# Helical minibinder variants against a KfrA domain protein

The starting design is an 86-residue minibinder that lays its first two helices along a helical stretch of its target, a KfrA N-terminal DNA-binding domain-containing protein from Pseudomonadota.

Starting design: SYYEDMKEIFEELKEIANKIANRILEKKSALKNTSDKLRKADFRYLIRGWKKDLRELKAYFLNIMKKTAFKKDSEQFLKDVEKEIA

Target: MSPKVQVDQYFAALERLKARGEPISNDAVALEAGRGRGSIKKSRPAHAELIAAIDNAMTEQQETRVAVNPVPGLKSDIEELKRRLDQSLDREVALLHELYDLRAKVNQLSEENRQLKIGRLVPVK

Predicted complex (target, then binder):
């Protein structure tokens, strides 16, 4: 297969990915063309124009995706994460404090029960 | 700009990670200064839970930053945090 025909197959694969709105990368174009990952190489002069076209398509695709702007959603999610983290940390400490208090009460009641059992085995008149 | 917005997000994620790390370090210090066996167990429990939270945050952090200019900085920052709390 001639290098020109091979490169043309990669360009056709790139256009198919664009038309379907699928993620664009060197590996994605290679796989779409029916070839292996890494078959598109920067070291090959015949691939230079193809790689530039793929890079441009990736940039254009990224700019289109940013038109549905993800940043306000991310900022909102991060603020909620910060709030939930603060609450979770405080709640964990409070629950462990409550657990410690309950452990102390159980120890107190266990000792009182032991003393009462001793009194029942040797009754005080 | 997108770059400036993602830089702000990167800084906020670092702040969150540092907050968790500082809580871990605070309790590790408290662990050294306490002799009560049950208190030590409670502190170790908190530390394990917060280390788990940090690992989950790491996955989220790296996923957000993987296609940004901050990918390598994120990886390096998180390696440094994990070394600090080890």
């Amino acid at each position: 297969m001639s290098p020109k025909v091979q490169v043309d197959q990669y360009f056709a694969a790139l256009e198919r990915l664009k038309a379907r709105g699928e993620p664009i990368s060197n590996d994605a174009v290679a796989l779409e063309a029916g070839r292996g990952r890494g078959s598109i190489k920067k070291s090959r002069p015949a691939h230079a124009e193809l790689i530039a076209a793929i890079d441009n398509a990736m940039t254009e695709q990224q700019e289109t995706r940013v038109a549905v702007n993800p940043v306000p959603g991310l900022k909102s999610d991060i603020e909620e994460l910060k709030r939930r983290l603060d609450q979770s940390l405080d709640r964990e400490v409070a629950l462990l404090h409550e657990l410690y208090d309950l452990r102390a009460k159980v120890n107190q009641l266990s000792e009182e029960n032991r003393q009462l059992k001793i009194g029942r085995l040797v009754p005080v008149k | 700009s997108y770059y400036e917005d993602m830089k702000e997000i990167f800084e906020e994620l670092k702040e969150i990670a540092n907050k968790i790390a500082n809580r871990i370090l605070e309790k590790k210090s408290a662990l050294k200064n306490t002799s009560d066996k049950l208190r030590k167990a409670d502190f170790r429990y908190l530390i394990r839970g917060w280390k788990k939270d940090l690992r989950e945050l790491k996955a989220y952090f790296l996923n957000i930053m993987k296609k940004t200019a901050f990918k390598k900085d994120s990886e390096q920052f998180l390696k440094d945090v994990e070394k600090e709390i080890a």

Binder helix 1 sets Y2, M6, I9, L13, I16 and I20 against a nonpolar stripe formed by target V71, L74, I78, L81 and L85, with salt bridges alongside. Helix 2 runs back from target R103, past L96 and E92, to L74. All structures and shifts in binding here are computed, not measured. Each design is made from the best one so far, called the template.

## Design 1: R23->M + Y60->Q

As long as R23->M + Y60->Q is included, the binder is predicted to underperform the template. Binder R23 rests on target L89, and binder Y60 on target L81. Glutamine may cover a leucine less well than a ring does, but the variant cannot be placed reliably, and either change could be responsible.

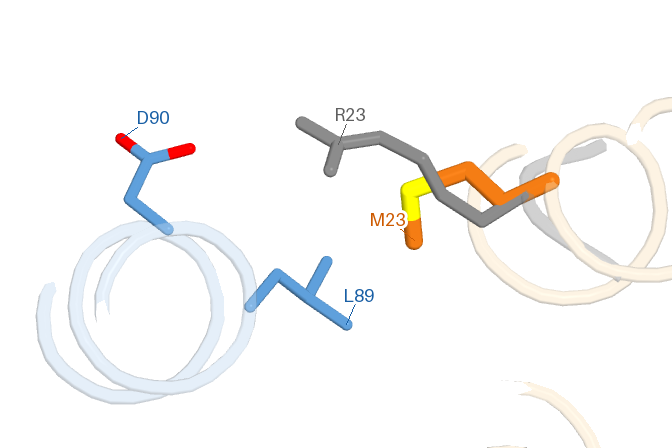
R23->M overlaid on the earlier pose near target L89 and D90, with the old side chain gray, the new one orange and target residues blue. In every panel, a dashed line is a polar contact in that particular model; a bond that most other predictions lack is treated as absent in the text.

## Design 2: I16->W + Y45->L

I16->W + Y45->L, applied to the template, yields a looser predicted binder. Binder I16 fits against target L81 and K82, while binder Y45 has no consistent partner. No dependable pose emerges, though tryptophan may be too bulky for the middle of the stripe.

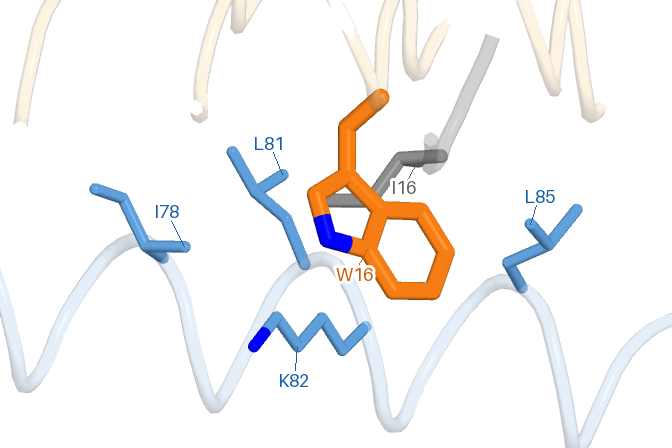
I16->W among target I78, L81, K82 and L85.

## Design 3: M6->R + L46->K

When you put M6->R + L46->K into the binder, predicted affinity falls. In the template, M6 meets target L74 and L46 meets target E92. Where the new side chains sit is uncertain. Lysine could suit a glutamate, but bringing a charge onto the nonpolar stripe plausibly costs more.

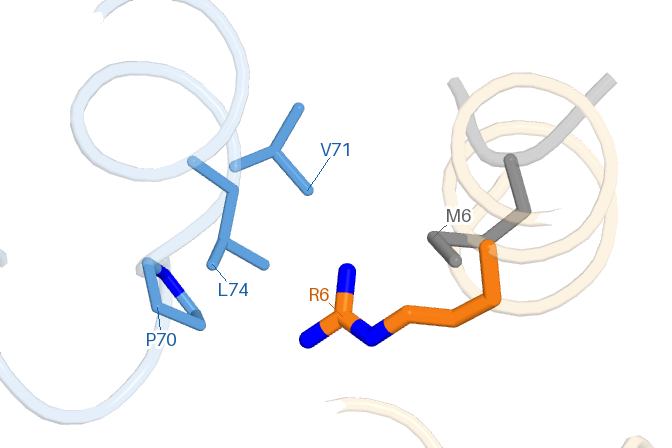
M6->R beside target P70, V71 and L74.

## Design 4: L13->F + Y60->E

In the L13->F + Y60->E variant, the modelled interaction is weakened. Binder L13 and Y60 originally cover target I78 and L81, respectively. Phenylalanine may crowd the former site, and glutamate is a poor match for the latter, but there is no trustworthy pose to check either idea against.

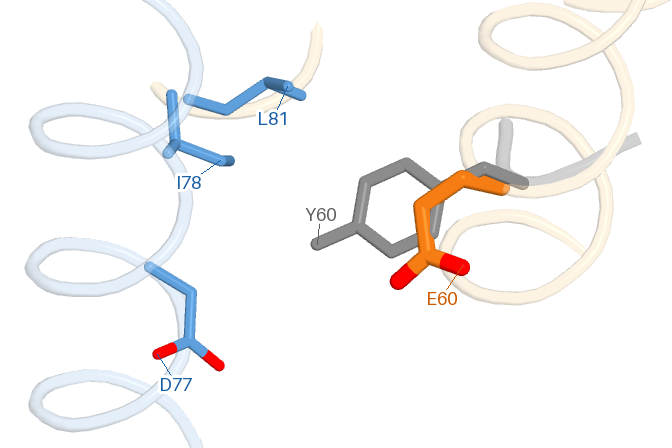
Y60->E near target D77, I78 and L81.

## Design 5: L38->E + I64->V

After L38->E + I64->V, the binder is expected to bind tighter. Binder position 38 still lies against target R103, and position 64 against target L74. An acid may suit the arginine better, or the smaller valine may fit more easily, but the unchanged contacts do not say which. Both changes enter the template.

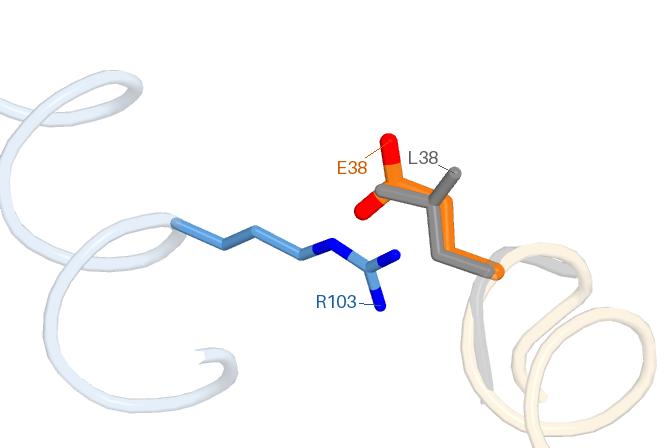
L38->E beside target R103, with the old binder overlaid on the new pose.

## Design 6: D42->V

With D42->V included, the binder is predicted to track the template closely. Binder D42 gives up its salt bridge to target R103, and the valine leans on target L96 instead. Binder D36 now pairs with that arginine, while binder R39 hydrogen-bonds to target Y100 and binder Y45 reaches target L95. Binder I9 and E38 lose touch with target K75 and R103, respectively. Gains and losses seem to cancel, and D42 stays.

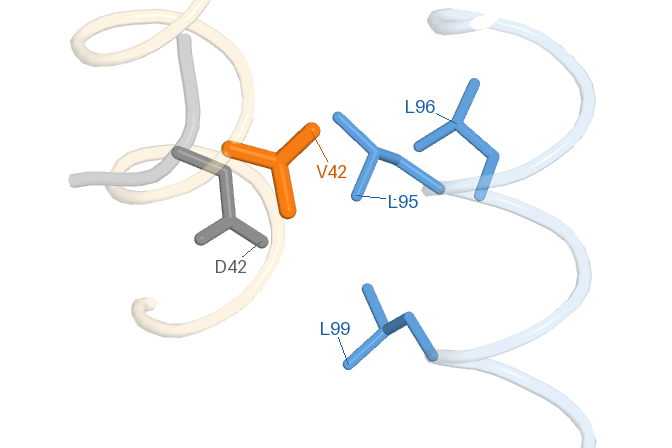
D42->V near target L95, L96 and L99, with the old binder overlaid on the new pose.

## Design 7: M6->Y + I20->L

M6->Y + I20->L yields a binder predicted to be equivalent to the template. Binder position 6 shifts from target L74 to V71, and binder Y2 from target V71 to N69. Binder I20 only grazes target L85, so the leucine probably loses little by having no steady contact. Neither change is kept.

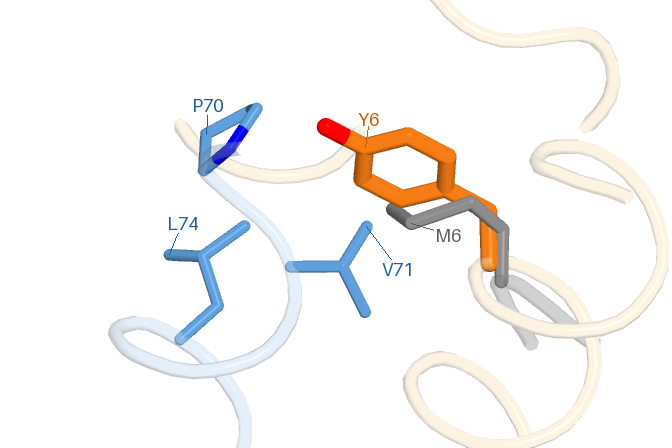
M6->Y near target P70, V71 and L74.

## Design 8: Y3->L + K67->I

When you put Y3->L + K67->I into the binder, predicted affinity falls sharply. Neither binder Y3, in helix 1, nor K67, in a loop, touches the target consistently, and the variant has no reliable placement. Contacts do not explain the loss.

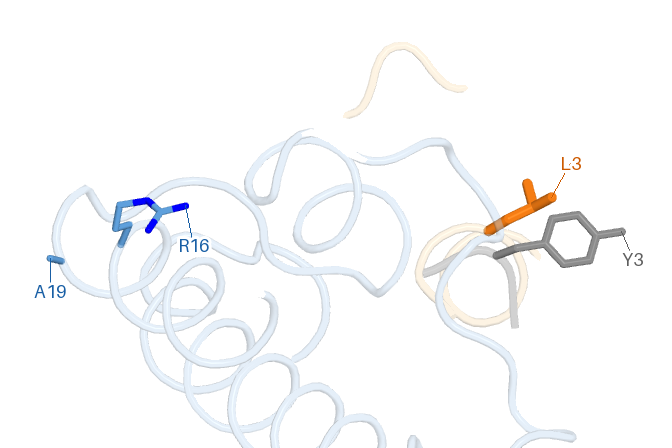
Y3->L with target R16 and A19.

## Design 9: D5->E + E12->K

In the D5->E + E12->K variant, the computed interaction is greatly weakened. Binder D5 touches target V71 and pairs with target K75. Binder E12 lies on target I78, between the like charge of target E79 and a salt bridge to target K82. The new pose is uncertain, but lysine could turn that bridge into repulsion, and the longer acid at position 5 may also contribute.

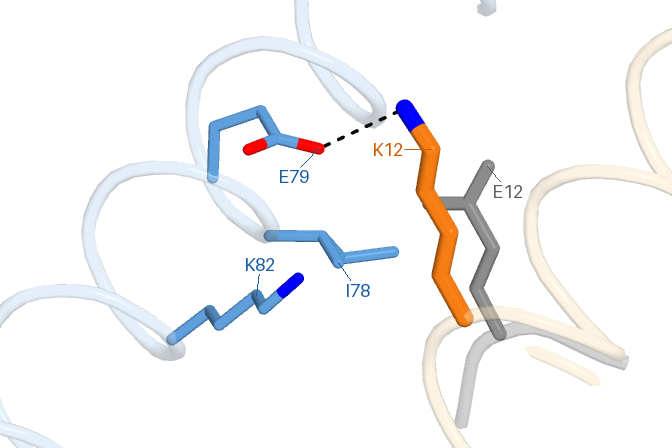
E12->K among target I78, E79 and K82.

## Design 10: E15->Q + D42->W

After E15->Q + D42->W, the binder is expected to bind more loosely. Binder position 15 loses its faint contact with target K82. Binder W42 trades the salt bridge to target R103 for contact with target L95 and L96, while binder K19 and L46 come off target L85 and L96, respectively. Since valine is tolerated at 42, the ring's bulk or the lost charge at 15 seems a likelier cause than the missing bridge alone.

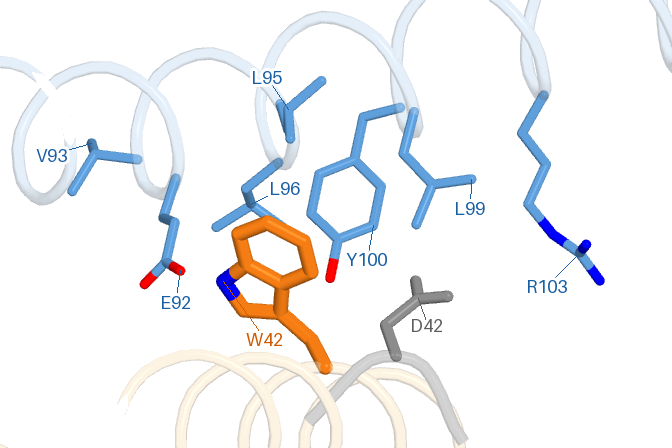
D42->W near target L95, L96, L99 and R103.

## Design 11: Y3->E + E12->S

As long as Y3->E + E12->S is included, the binder is predicted to fall short of the template. Binder position 3 still has no regular partner. Binder S12 hydrogen-bonds to target K82 but lacks the salt bridge and the contact with target I78. These losses may outweigh any relief from repulsion by target E79, although position 3 could also matter.

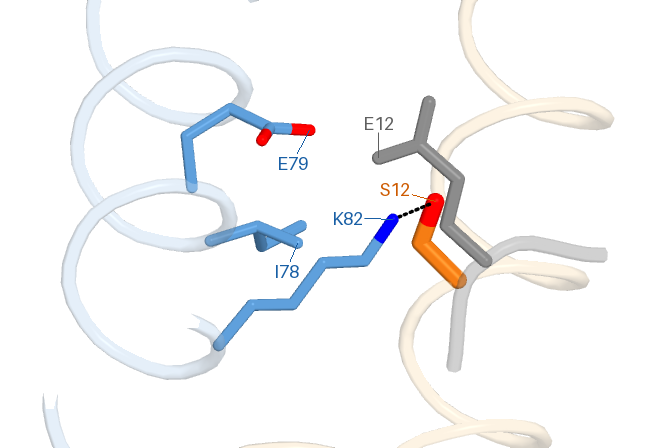
E12->S beside target I78, E79 and K82.

## Design 12: Y3->E + R39->D

Y3->E + R39->D, applied to the template, yields a far looser predicted binder. Binder R39 lies along target Y100, which a short aspartate would struggle to reach. That remains an inference, because the variant finds no convincing pose and also replaces binder Y3, which may matter without any steady contact.

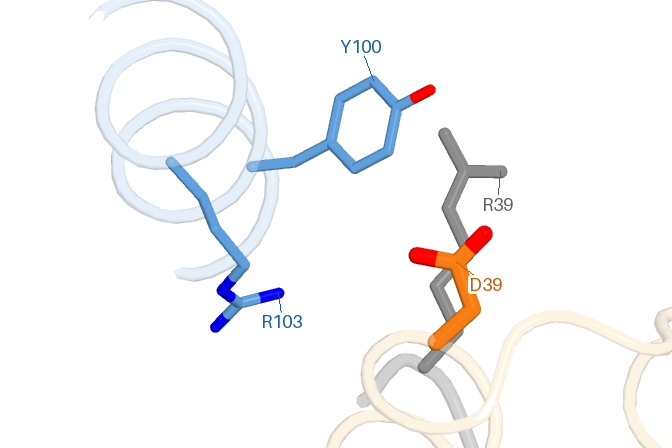
R39->D near target Y100 and R103.

## Design 13: E38->Q

When you put E38->Q into the binder, modelled affinity falls. Binder E38 sits against target R103, whereas glutamine only brushes it. The two side chains are nearly the same size, which suggests that charge helps hold a polar residue like this against the arginine.

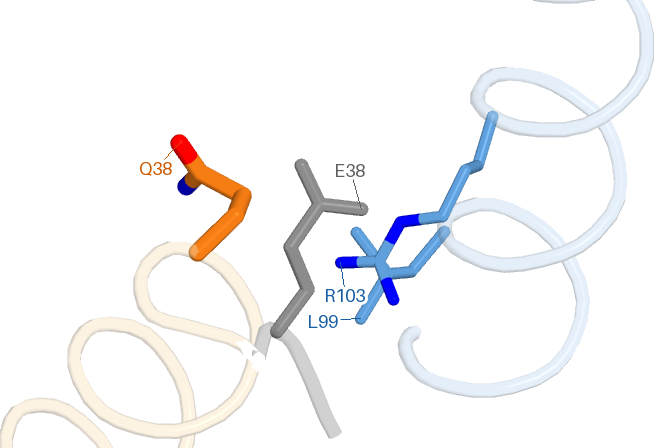
E38->Q near target L99 and R103.

## Design 14: W50->N

In the W50->N variant, the predicted interaction is strengthened. Binder W50 covers target L89 and E92 and hydrogen-bonds to the latter, while asparagine keeps only the hydrogen bond. Binder R39 moves from target Y100 onto target L96 and bonds to its backbone, despite nearing the positive target R103. A small donor appears sufficient and may let helix 2 settle better. N50 joins the template.

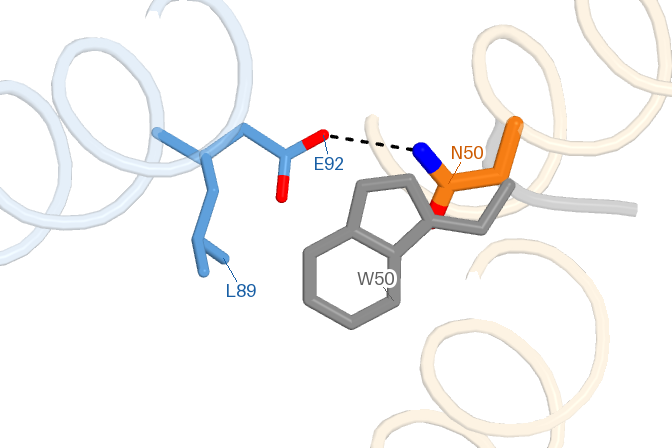
W50->N beside target L89 and E92.

## Design 15: K72->E + L78->F

After K72->E + L78->F, the binder is expected to bind as before. Both positions lie in binder helix 3, with no lasting target contact before or after. Binder Y60 gains a hydrogen bond to target D77 without evident benefit, and the template is unchanged.

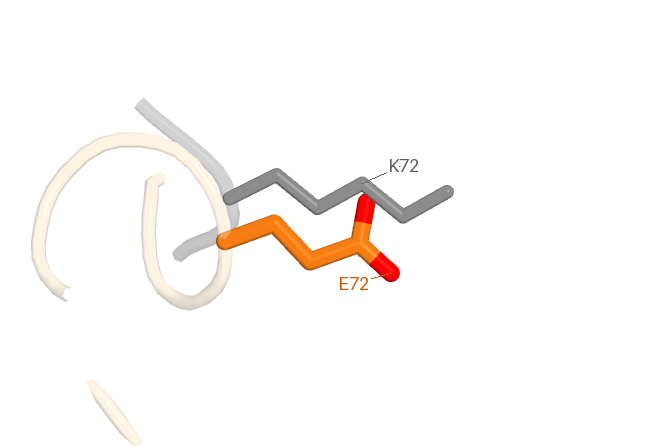
K72->E, with no target residue close enough to draw.

## Design 16: R23->A + E38->W

As long as R23->A + E38->W is included, the binder is predicted to outbind the template. Binder R23 contacts target L85 and L89 and bonds to the L85 backbone. Alanine only skims target L89, which binder K19 now reaches. Binder E38, salt-bridged to target R103 in this template, gives way to a ring resting on that arginine, possibly through a cation–π interaction. Neither change can be credited alone, and both are carried forward.

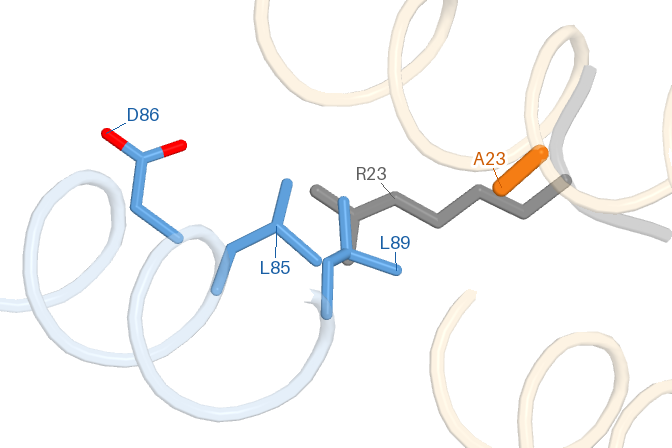
R23->A near target L85, D86 and L89.

## Design 17: I9->M + L46->R

I9->M + L46->R yields a much looser predicted binder. Binder M9 keeps target L74, K75 and I78 and adds V71, while binder R46 stays on target E92 but leaves L96. Binder E12 loses its bridge to target K82, and binder R39 its bond to the target L96 backbone. New contacts from binder D36 and R39 to target R103 and Y100 apparently do not compensate. Either change may unseat the helices, and neither is kept.

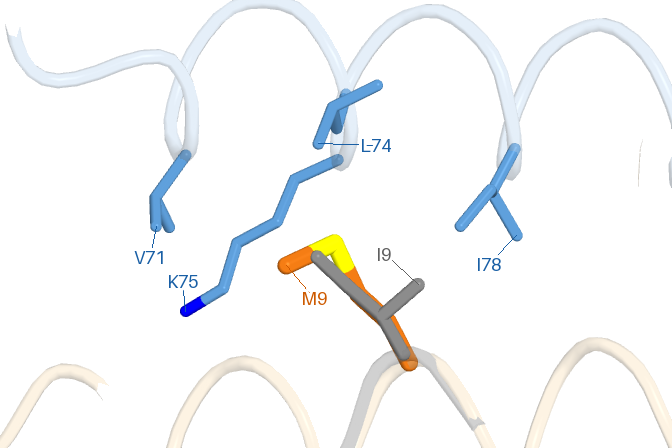
I9->M among target V71, L74, K75 and I78.

## L38->W + I64->V + W50->N + R23->A

Design 16 is the best overall, and these four differences from the start give it far better predicted binding, with a confidently modelled interface.

Final design: SYYEDMKEIFEELKEIANKIANAILEKKSALKNTSDKWRKADFRYLIRGNKKDLRELKAYFLNVMKKTAFKKDSEQFLKDVEKEIA

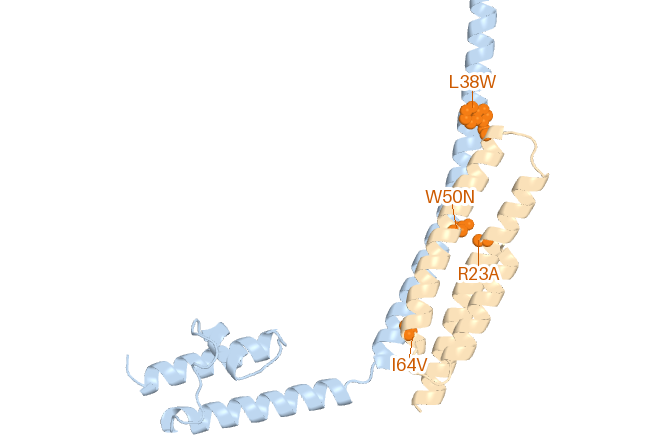
The whole final complex, with the target pale blue, the binder pale orange and side chains that differ from the start as orange spheres.

## What this target wants from a binder

The predictions favor nonpolar cover along the target stripe from V71 to L85, supplied by binder Y2, M6, I9, L13, I16, I20, Y60 and V64. Complementary charges line its edge: binder D5 and E8 for target K75, binder E12 and E15 for target K82, and binder K19 for target D86.

Farther along, they favor a small hydrogen-bond donor at binder position 50, which joins binder K27 at target E92. Binder R39, D42, F43 and L46 surround target L96, and valine also serves at 42. Facing target R103, binder position 38 does better with glutamate than glutamine, and best with tryptophan accompanied by alanine at 23.

Most warnings come from paired changes and are therefore tentative. The predictions disfavor larger aromatics at binder positions 13, 16 and 42, positive charge at 6 and 46, glutamine or glutamate at 60, and the loss of Y3, E12 or R39.